The surface this binder covered on its target, a nuclear transport factor 2 family protein from Pontibacter, was built mostly from helices and the loops around them. Methionines, leucines and prolines made much of it hydrophobic, while aspartates and glutamates added polar patches. The binder was a 66-residue minibinder that met this surface mainly with its third and fourth helices and their neighboring loops. Every structure and binding effect described here was predicted by computation, not measured.

The target sequence: MKKLLPALLLLLGTTIACEQQPTATTEATAPATIETDTTTTQNQEAEAVRVMHAMFDAFNRHDLDAMQALYADDALFVSPEMPEPVVGAQHVKTIYGPLFEMAPDVKDEVIHYIHNGDEVAVEFISTGTVENISPDDPIEMKGRKFELRIFARLKVKDGKIVEDVSYFDQMAFLQQLGLTE

The starting binder: MEEAREIAKNGTPEEVLKLIEEYQKKYPKSNLLKYAYEFAKEAKEVGASGILMFKARIYLLMFLKR

Predicted complex (target, then binder):
Amino acid sequence: MKKLLPALLLLLGTTIACEQQPTATTEATAPATIETDTTTTQNQEAEAVRVMHAMFDAFNRHDLDAMQALYADDALFVSPEMPEPVVGAQHVKTIYGPLFEMAPDVKDEVIHYIHNGDEVAVEFISTGTVENISPDDPIEMKGRKFELRIFARLKVKDGKIVEDVSYFDQMAFLQQLGLTE
Amino acid sequence: MEEAREIAKNGTPEEVLKLIEEYQKKYPKSNLLKYAYEFAKEAKEVGASGILMFKARIYLLMFLKR
């Protein structure tokens, strides 16, 4: 008999959107207290979304230095189907440098995002062409294209990405590049 | 070549790195092998990171497409 320890049951019957009925005729007052609470939450959300956009802008310029600067020094790069994360912003250039060199047309297009507090979850499409190969590389790879739908969750603290968790369809990538045959 | 593809897909990190190094002797100007090596070497230095090894395997598989 296998003992399954259930994950902690979070009983969030989140229940009640407390919708305040507006007072019927007067809306001229902007209470500082409400603005203060709303401003703190909005600042975290605006920061996470702003940093996300800056990352995609830097990626689409292929600017490795700008990309690395957007990560915390000890940022975690996570893919949950793989056993261990990568720790450290210095890995940005190892991860992305080869891609930019091999596929100089690579670009990411944000399709949709959802944000909550210091986190943003973004869905995007990454497209590119294997173009720059060397004479020792197989000519059959030149001109092959990829189009990957990717989902990532970014956590932002102090204007820097501290967690980058990403997923994509690895089999689709292999199939698009002809690596499954 | 089929054995090489099998190692690239399912071999241990040590087996993959060894295969890359063996191919680099024969193909010293391959950019794909250079990329695969950089990922595999860095994975070894940080303790066999799955993300870095995944990238190494992809570039090695591209090289093996012949």
């Amino acid at each position: 008999m296998k003992k399954l320890l259930p994950a902690l049951l979070l009983l969030l019957g989140t229940t009640i959107a407390c919708e305040q009925q507006p007072t019927a005729t007067t809306e001229a007052t902007a209470p500082a207290t409400i603005e203060t609470d709303t401003t703190t939450t909005q600042n975290q959300e605006a920061e996470a979304v702003r940093v996300m956009h800056a990352m995609f802008d830097a990626f689409n310029r292929h600017d490795l230095d700008a990309m690395q600067a957007l990560y915390a020094d000890d940022a975690l790069f996570v893919s949950p189907e793989m056993p261990e994360p990568v720790v450290g912003a210095q890995h940005v250039k190892t991860i992305y440098g080869p891609l930019f060199e091999m596929a100089p047309d690579v670009k990411d297009e944000v399709i949709h995002y959802i944000h909550n507090g210091d986190e943003v979850a973004v869905e995007f499409i990454s497209t590119g062409t294997v173009e720059n190969i060397s004479p020792d590389d197989p000519i059959e790879m030149k001109g092959r294209k990829f189009e990957l739908r990717i989902f990532a969750r970014l956590k932002v603290k102090d204007g820097k990405i501290v967690e980058d968790v990403s997923y994509f369809d690895q089999m689709a990538f292999l199939q698009q590049l002809g690596l499954t045959e | 070549m089929e054995e090489a593809r099998e190692i690239a897909k399912n071999g241990t990190p040590e087996e993959v790195l060894k295969l890359i190094e063996e191919y680099q002797k024969k193909y010293p100007k391959s950019n794909l092998l250079k990329y695969a090596y950089e990922f595999a070497k860095e994975a070894k230095e940080v303790g066999a990171s799955g993300i870095l090894m995944f990238k190494a395997r992809i570039y090695l598989l591209m090289f093996l497409k012949r």

Each mutant was built on, and compared with, the best design so far, called the reference.

Introducing N31Q left predicted binding about the same, and the start remained the reference. Asn31, early in the binder's third helix, used its backbone to hydrogen-bond with target Ser134 and Asp137. Glutamine lost the packing against Ser134 but kept those bonds, which probably mattered more.

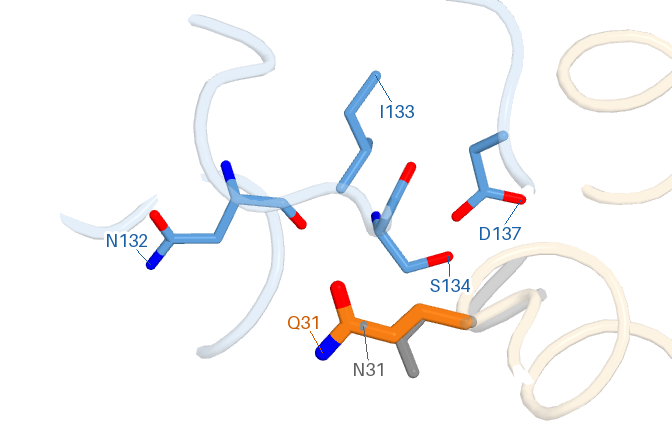
N31Q near target Ser134 and Asp137, with the old side chain gray, the new one orange and target residues blue. Only one of the repeated predictions is pictured each time, with dashes for its possible hydrogen bonds; the text goes by what most predictions agree on, which may be fewer bonds.

Incorporating L32M+L61M boosted predicted affinity, and this mutant became the reference. Binder Met32 kept leucine's contacts with target Asp137 and Pro138 and also reached Met141. On the binder's fourth helix, Met61 only grazed target Leu179, where leucine had packed. The longer hydrophobic reach at position 32 was a plausible cause, but neither substitution was tried alone.

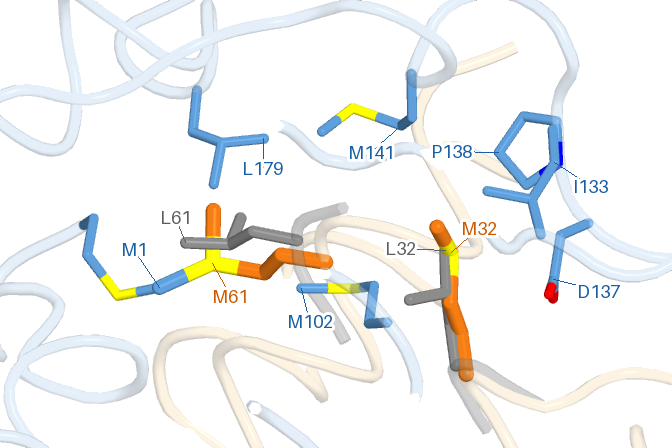
L32M+L61M with target Asp137, Pro138, Met141 and Leu179.

The predicted affinity conferred by Y35K trailed far behind that of the reference. Tyr35, on the binder's third helix, had rested against target Pro98 and Glu101 and hydrogen-bonded to the latter. With lysine, the binder took a different pose and formed a salt bridge to target Glu81, apparently a poor trade for the ring's contacts.

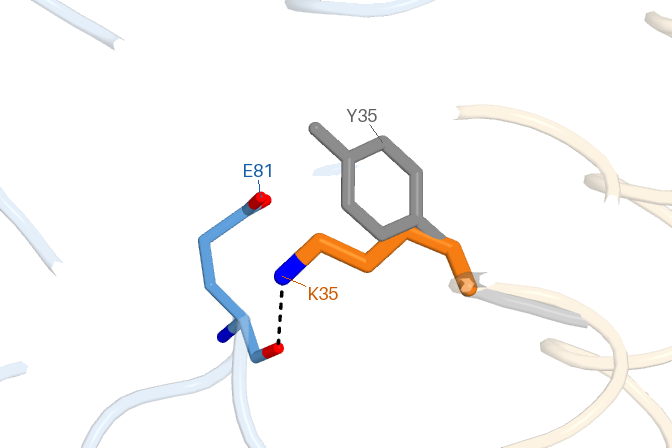
Y35K beside target Glu81, with the old binder superimposed on the new pose.

Introducing I51M raised predicted binding, and the substitution was carried forward. Ile51, on the binder's fourth helix, had touched target Met82 and Val86. Methionine gave up Met82, kept Val86 and added Phe77, Val78 and Ser79, suggesting that a flexible, unbranched chain reached further into this patch.

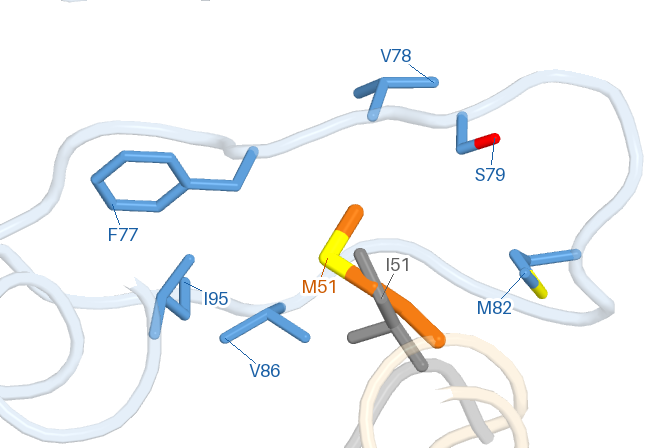
I51M among target Phe77, Val78, Ser79, Met82 and Val86.

Incorporating S30H+N31V sharply reduced predicted affinity. Binder Ser30, in the loop before the third helix, had sat against target Asp136 and hydrogen-bonded to Asp137. The mutant could not be placed reliably. Histidine may have crowded this junction, or branched valine may have disturbed the backbone next to it.

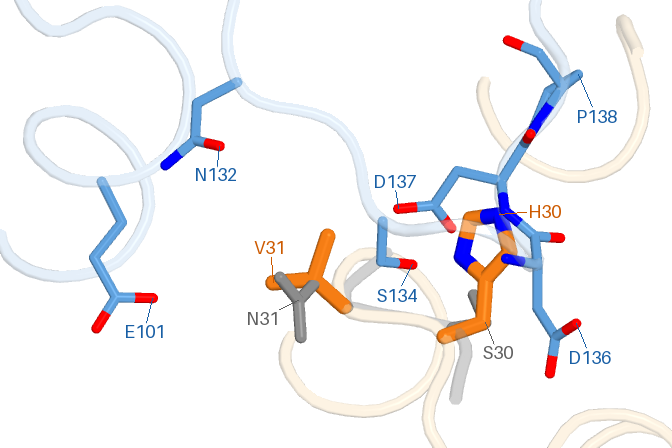
S30H+N31V overlaid on the reference pose, near target Ser134, Asp136 and Asp137.

The computed affinity conferred by R5K roughly equaled that of the reference, so Arg5 stayed. This residue on the binder's first helix had only brushed target Glu181. Lysine kept the charge and made no consistent contact.

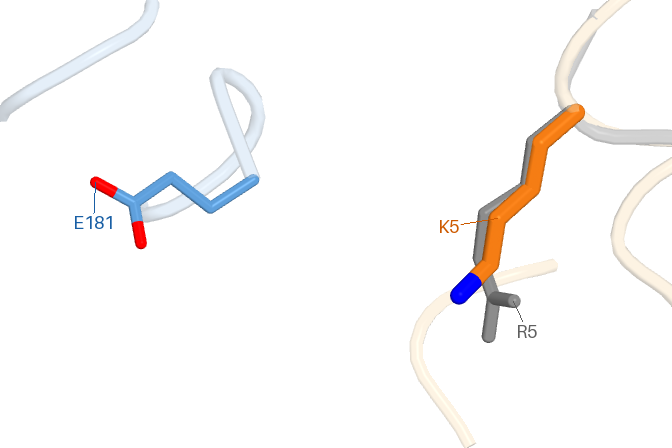
R5K and target Glu181.

Introducing G50I greatly lowered predicted binding. Gly50, on the binder's fourth helix, lay just within reach of target Met82. No dependable pose emerged with isoleucine, whose bulky, branched side chain may not have fitted there.

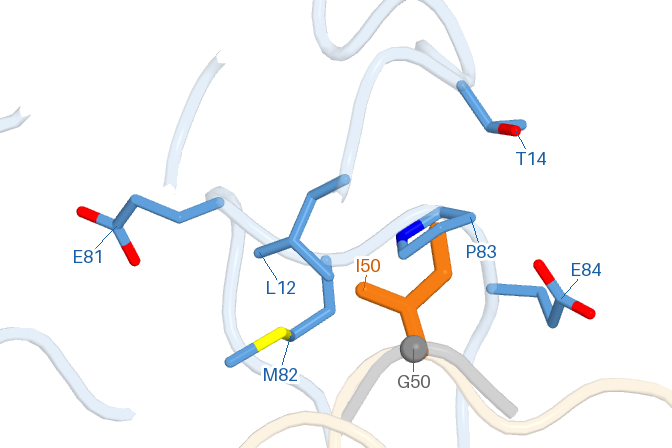
G50I overlaid on the reference pose, near target Glu81, Met82 and Pro83.

Incorporating G11F+M62W cut predicted affinity by a wide margin. Binder position 11, in a loop, had no lasting target contact before or after. On the fourth helix, Trp62 kept methionine's contacts with target Met102, Met141 and Leu179 and added Leu177. However, binder Asn31 lost target Ser134, and binder Met32 lost target Pro138. The large ring may have shifted the interface, or losing glycine may have strained the binder's loop.

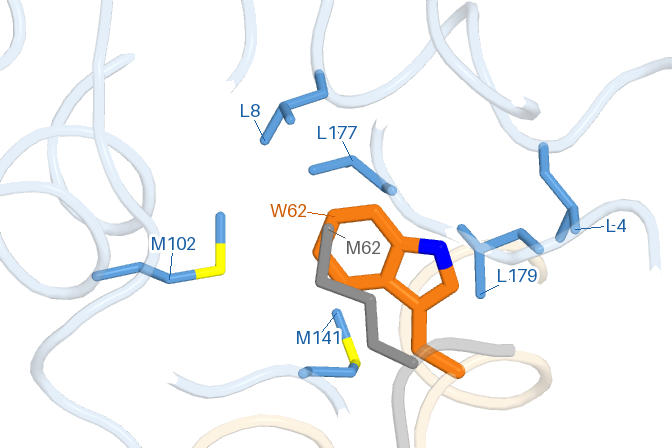
M62W among target Met102, Met141, Leu177 and Leu179.

The modelled affinity conferred by R57I fell below that of the reference. Neither side chain at this fourth-helix position engaged the target steadily, so any effect was probably indirect. Binder Ile58 lost its contact with target Leu174, while binder Met51 picked up target Leu10.

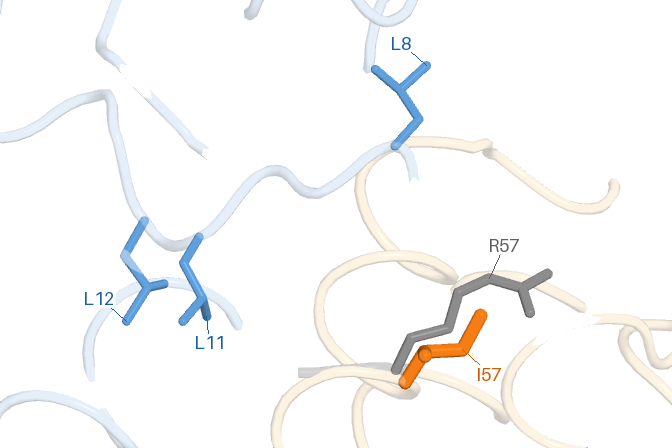
R57I with target Leu8, Leu11 and Leu12.

Introducing Y35M lowered predicted binding steeply, and no trustworthy pose was found. Methionine offered neither a flat ring for target Pro98 nor a hydroxyl for Glu101. Together with the lysine result, this suggested that a flexible chain, charged or not, was a poor stand-in for binder Tyr35.

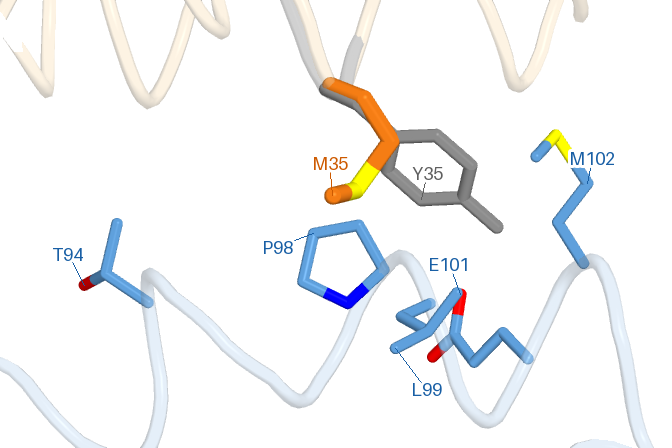
Y35M overlaid on the reference pose, near target Pro98, Glu101 and Met102.

Incorporating K55F boosted computed affinity, making this mutant the reference. Lys55, on the binder's fourth helix, had skimmed target Ile95, and phenylalanine made no persistent contact, so direct contacts did not explain the gain. Binder Met62 now reached target Leu177, perhaps because the helix sat a little differently.

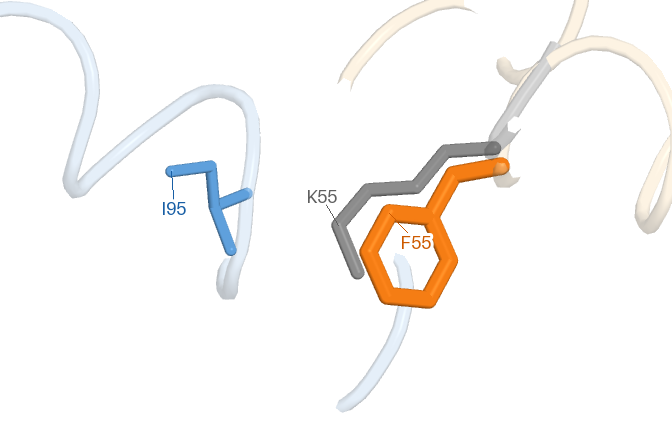
K55F and target Ile95.

The predicted affinity conferred by N31L about matched that of the reference, which kept Asn31. Leucine lay against target Ile133 and Ser134 and retained the backbone bond to Asp137, though not the one to Ser134. The added hydrophobic contact may have offset that loss.

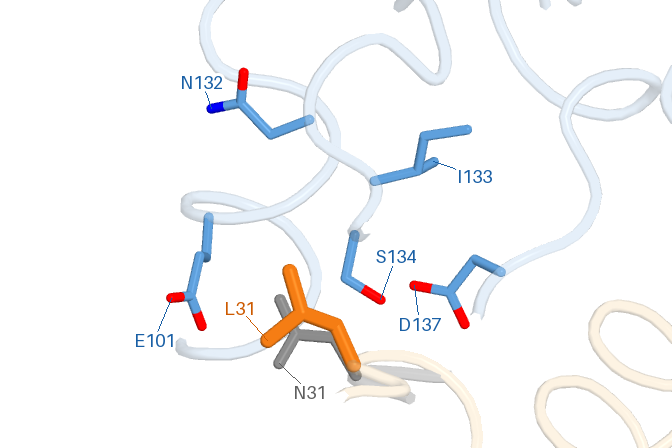
N31L beside target Ile133, Ser134 and Asp137.

Introducing M32I+E42R severely lowered predicted binding and left the pose uncertain. Binder Met32 had reached target Met141, and Glu42, further along the third helix, had hydrogen-bonded to target His91 and Thr94. Isoleucine shortened the first side chain, and arginine replaced an acidic hydrogen-bond acceptor with a long, basic donor. Either could have been responsible.

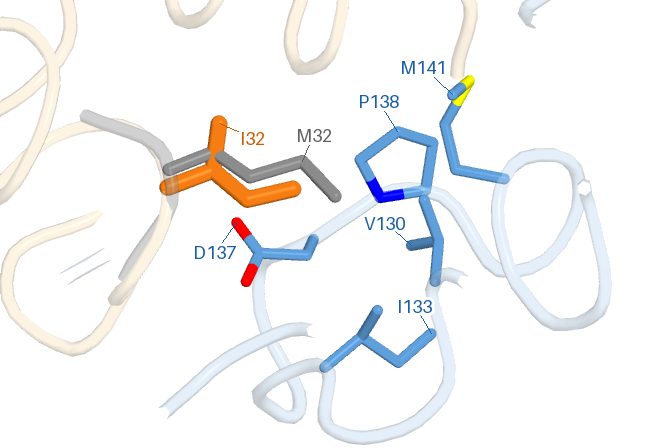
M32I overlaid on the reference pose, near target Asp137, Pro138 and Met141.

Incorporating F39N hardly altered predicted affinity, and the reference stood. Phe39, on the binder's third helix, had covered target Thr94, Ile95 and Pro98, whereas asparagine hydrogen-bonded to the Thr94 backbone. Binder Met51 lost target Ser79, but binder Leu52 gained target His91 and Ile95, possibly helping to make up for the missing ring.

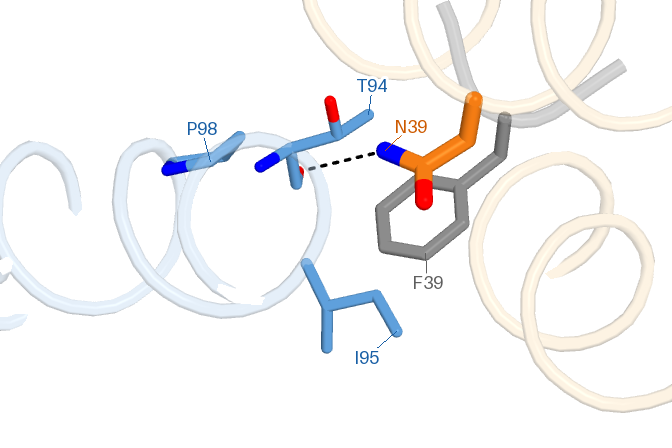
F39N with target Thr94, Ile95 and Pro98.

The expected affinity conferred by F63I fell far short of the reference's. Both side chains, late in the binder's fourth helix, made only glancing contact with target Asp136, Asp137 and Pro138. Yet binder Phe39, Met51 and Met62 lost target Pro98, Ser79 and Leu177, respectively, while Met51 gained target Pro6. The ring may therefore have helped hold the binder's helices in position.

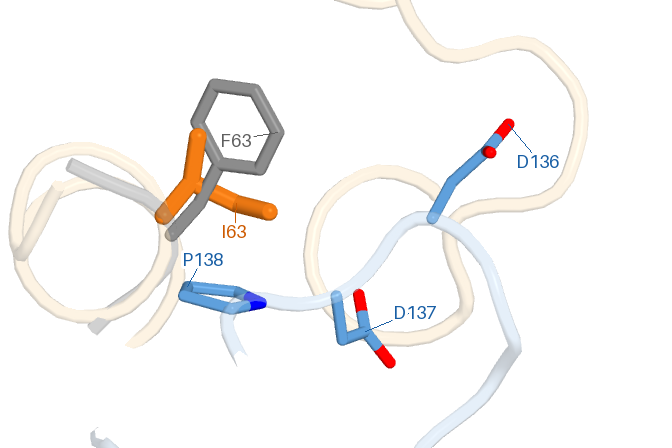
F63I near target Asp136, Asp137 and Pro138.

Introducing M32K+F63N lowered modelled binding heavily, with no convincing placement on the target. Lysine put a charge where binder Met32 had met target Pro138 and Met141, and asparagine removed the ring of binder Phe63. Both traded hydrophobic side chains for polar ones, and their effects could not be separated.

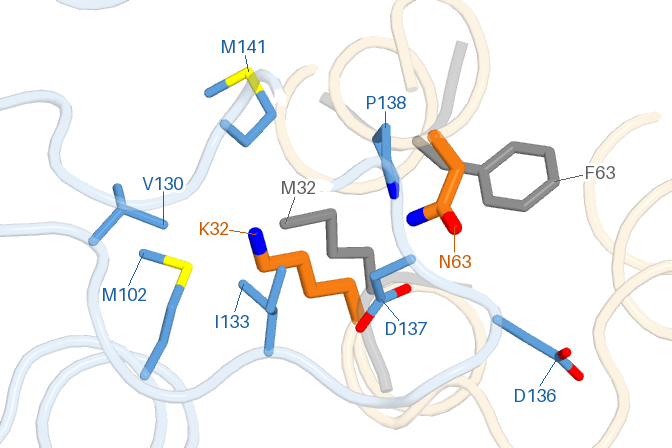
M32K+F63N overlaid on the reference pose, near target Asp137, Pro138 and Met141.

Incorporating G50S left computed affinity essentially unchanged, and it was not carried forward. Binder Ser50 and Phe54 both settled against target Met82. Serine was apparently small enough for a site that had not tolerated isoleucine.

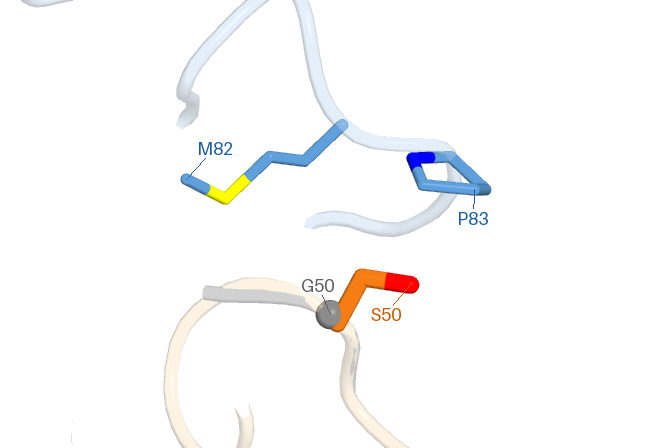
G50S beside target Met82 and Pro83.

The predicted affinity conferred by M32V lagged far behind that of the reference. Valine kept its contacts with target Asp137, including the backbone bond, but no longer reached Pro138 or Met141. Binder Met62 also lost target Leu177. This single substitution suggested that position 32 needed more length than a short, branched side chain could supply.

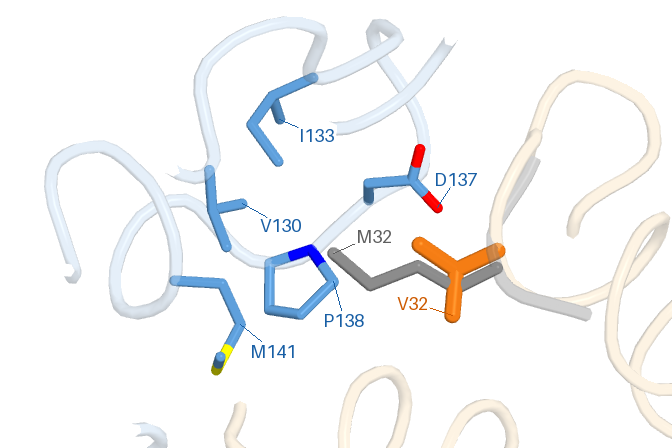
M32V with target Asp137, Pro138 and Met141.

The best design overall carried L32M+I51M+K55F+L61M. It was predicted to bind far better than the start, and its interface was modelled with confidence.

Its sequence: MEEAREIAKNGTPEEVLKLIEEYQKKYPKSNMLKYAYEFAKEAKEVGASGMLMFFARIYLMMFLKR

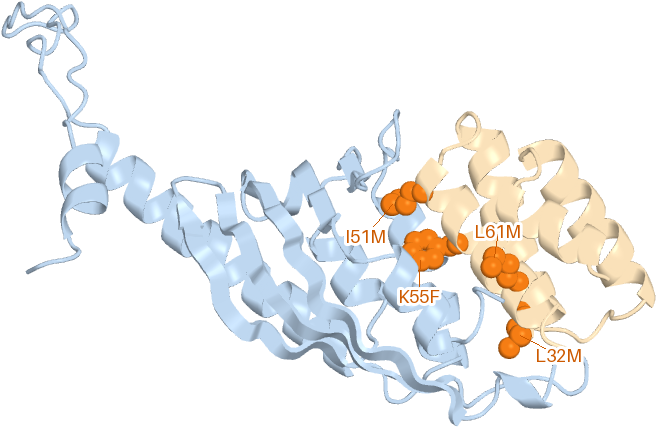
The final complex, with the target pale blue, the binder pale orange and the side chains that differ from the start as orange spheres.

Against this target, the predictions favored long, flexible hydrophobic side chains at binder position 51, facing target Phe77 and Val86, and position 32, facing target Pro138 and Met141. Methionine suited both. They also favored binder Tyr35 against target Pro98 and Glu101, and phenylalanine at positions 55 and 63, although neither ring made much target contact. The best design retained hydrogen bonds from binder Ser30 and Glu42 and hydrophobic packing from Met62, but these residues were only changed alongside others, leaving their individual importance open.

Binder positions 5, 31 and 39 each accepted the single substitutions tried, and position 50 accepted a small side chain. The predictions argued against bulk at 50, a short branched residue at 32, isoleucine in place of Arg57, and removing the aromatic ring at 35 or 63.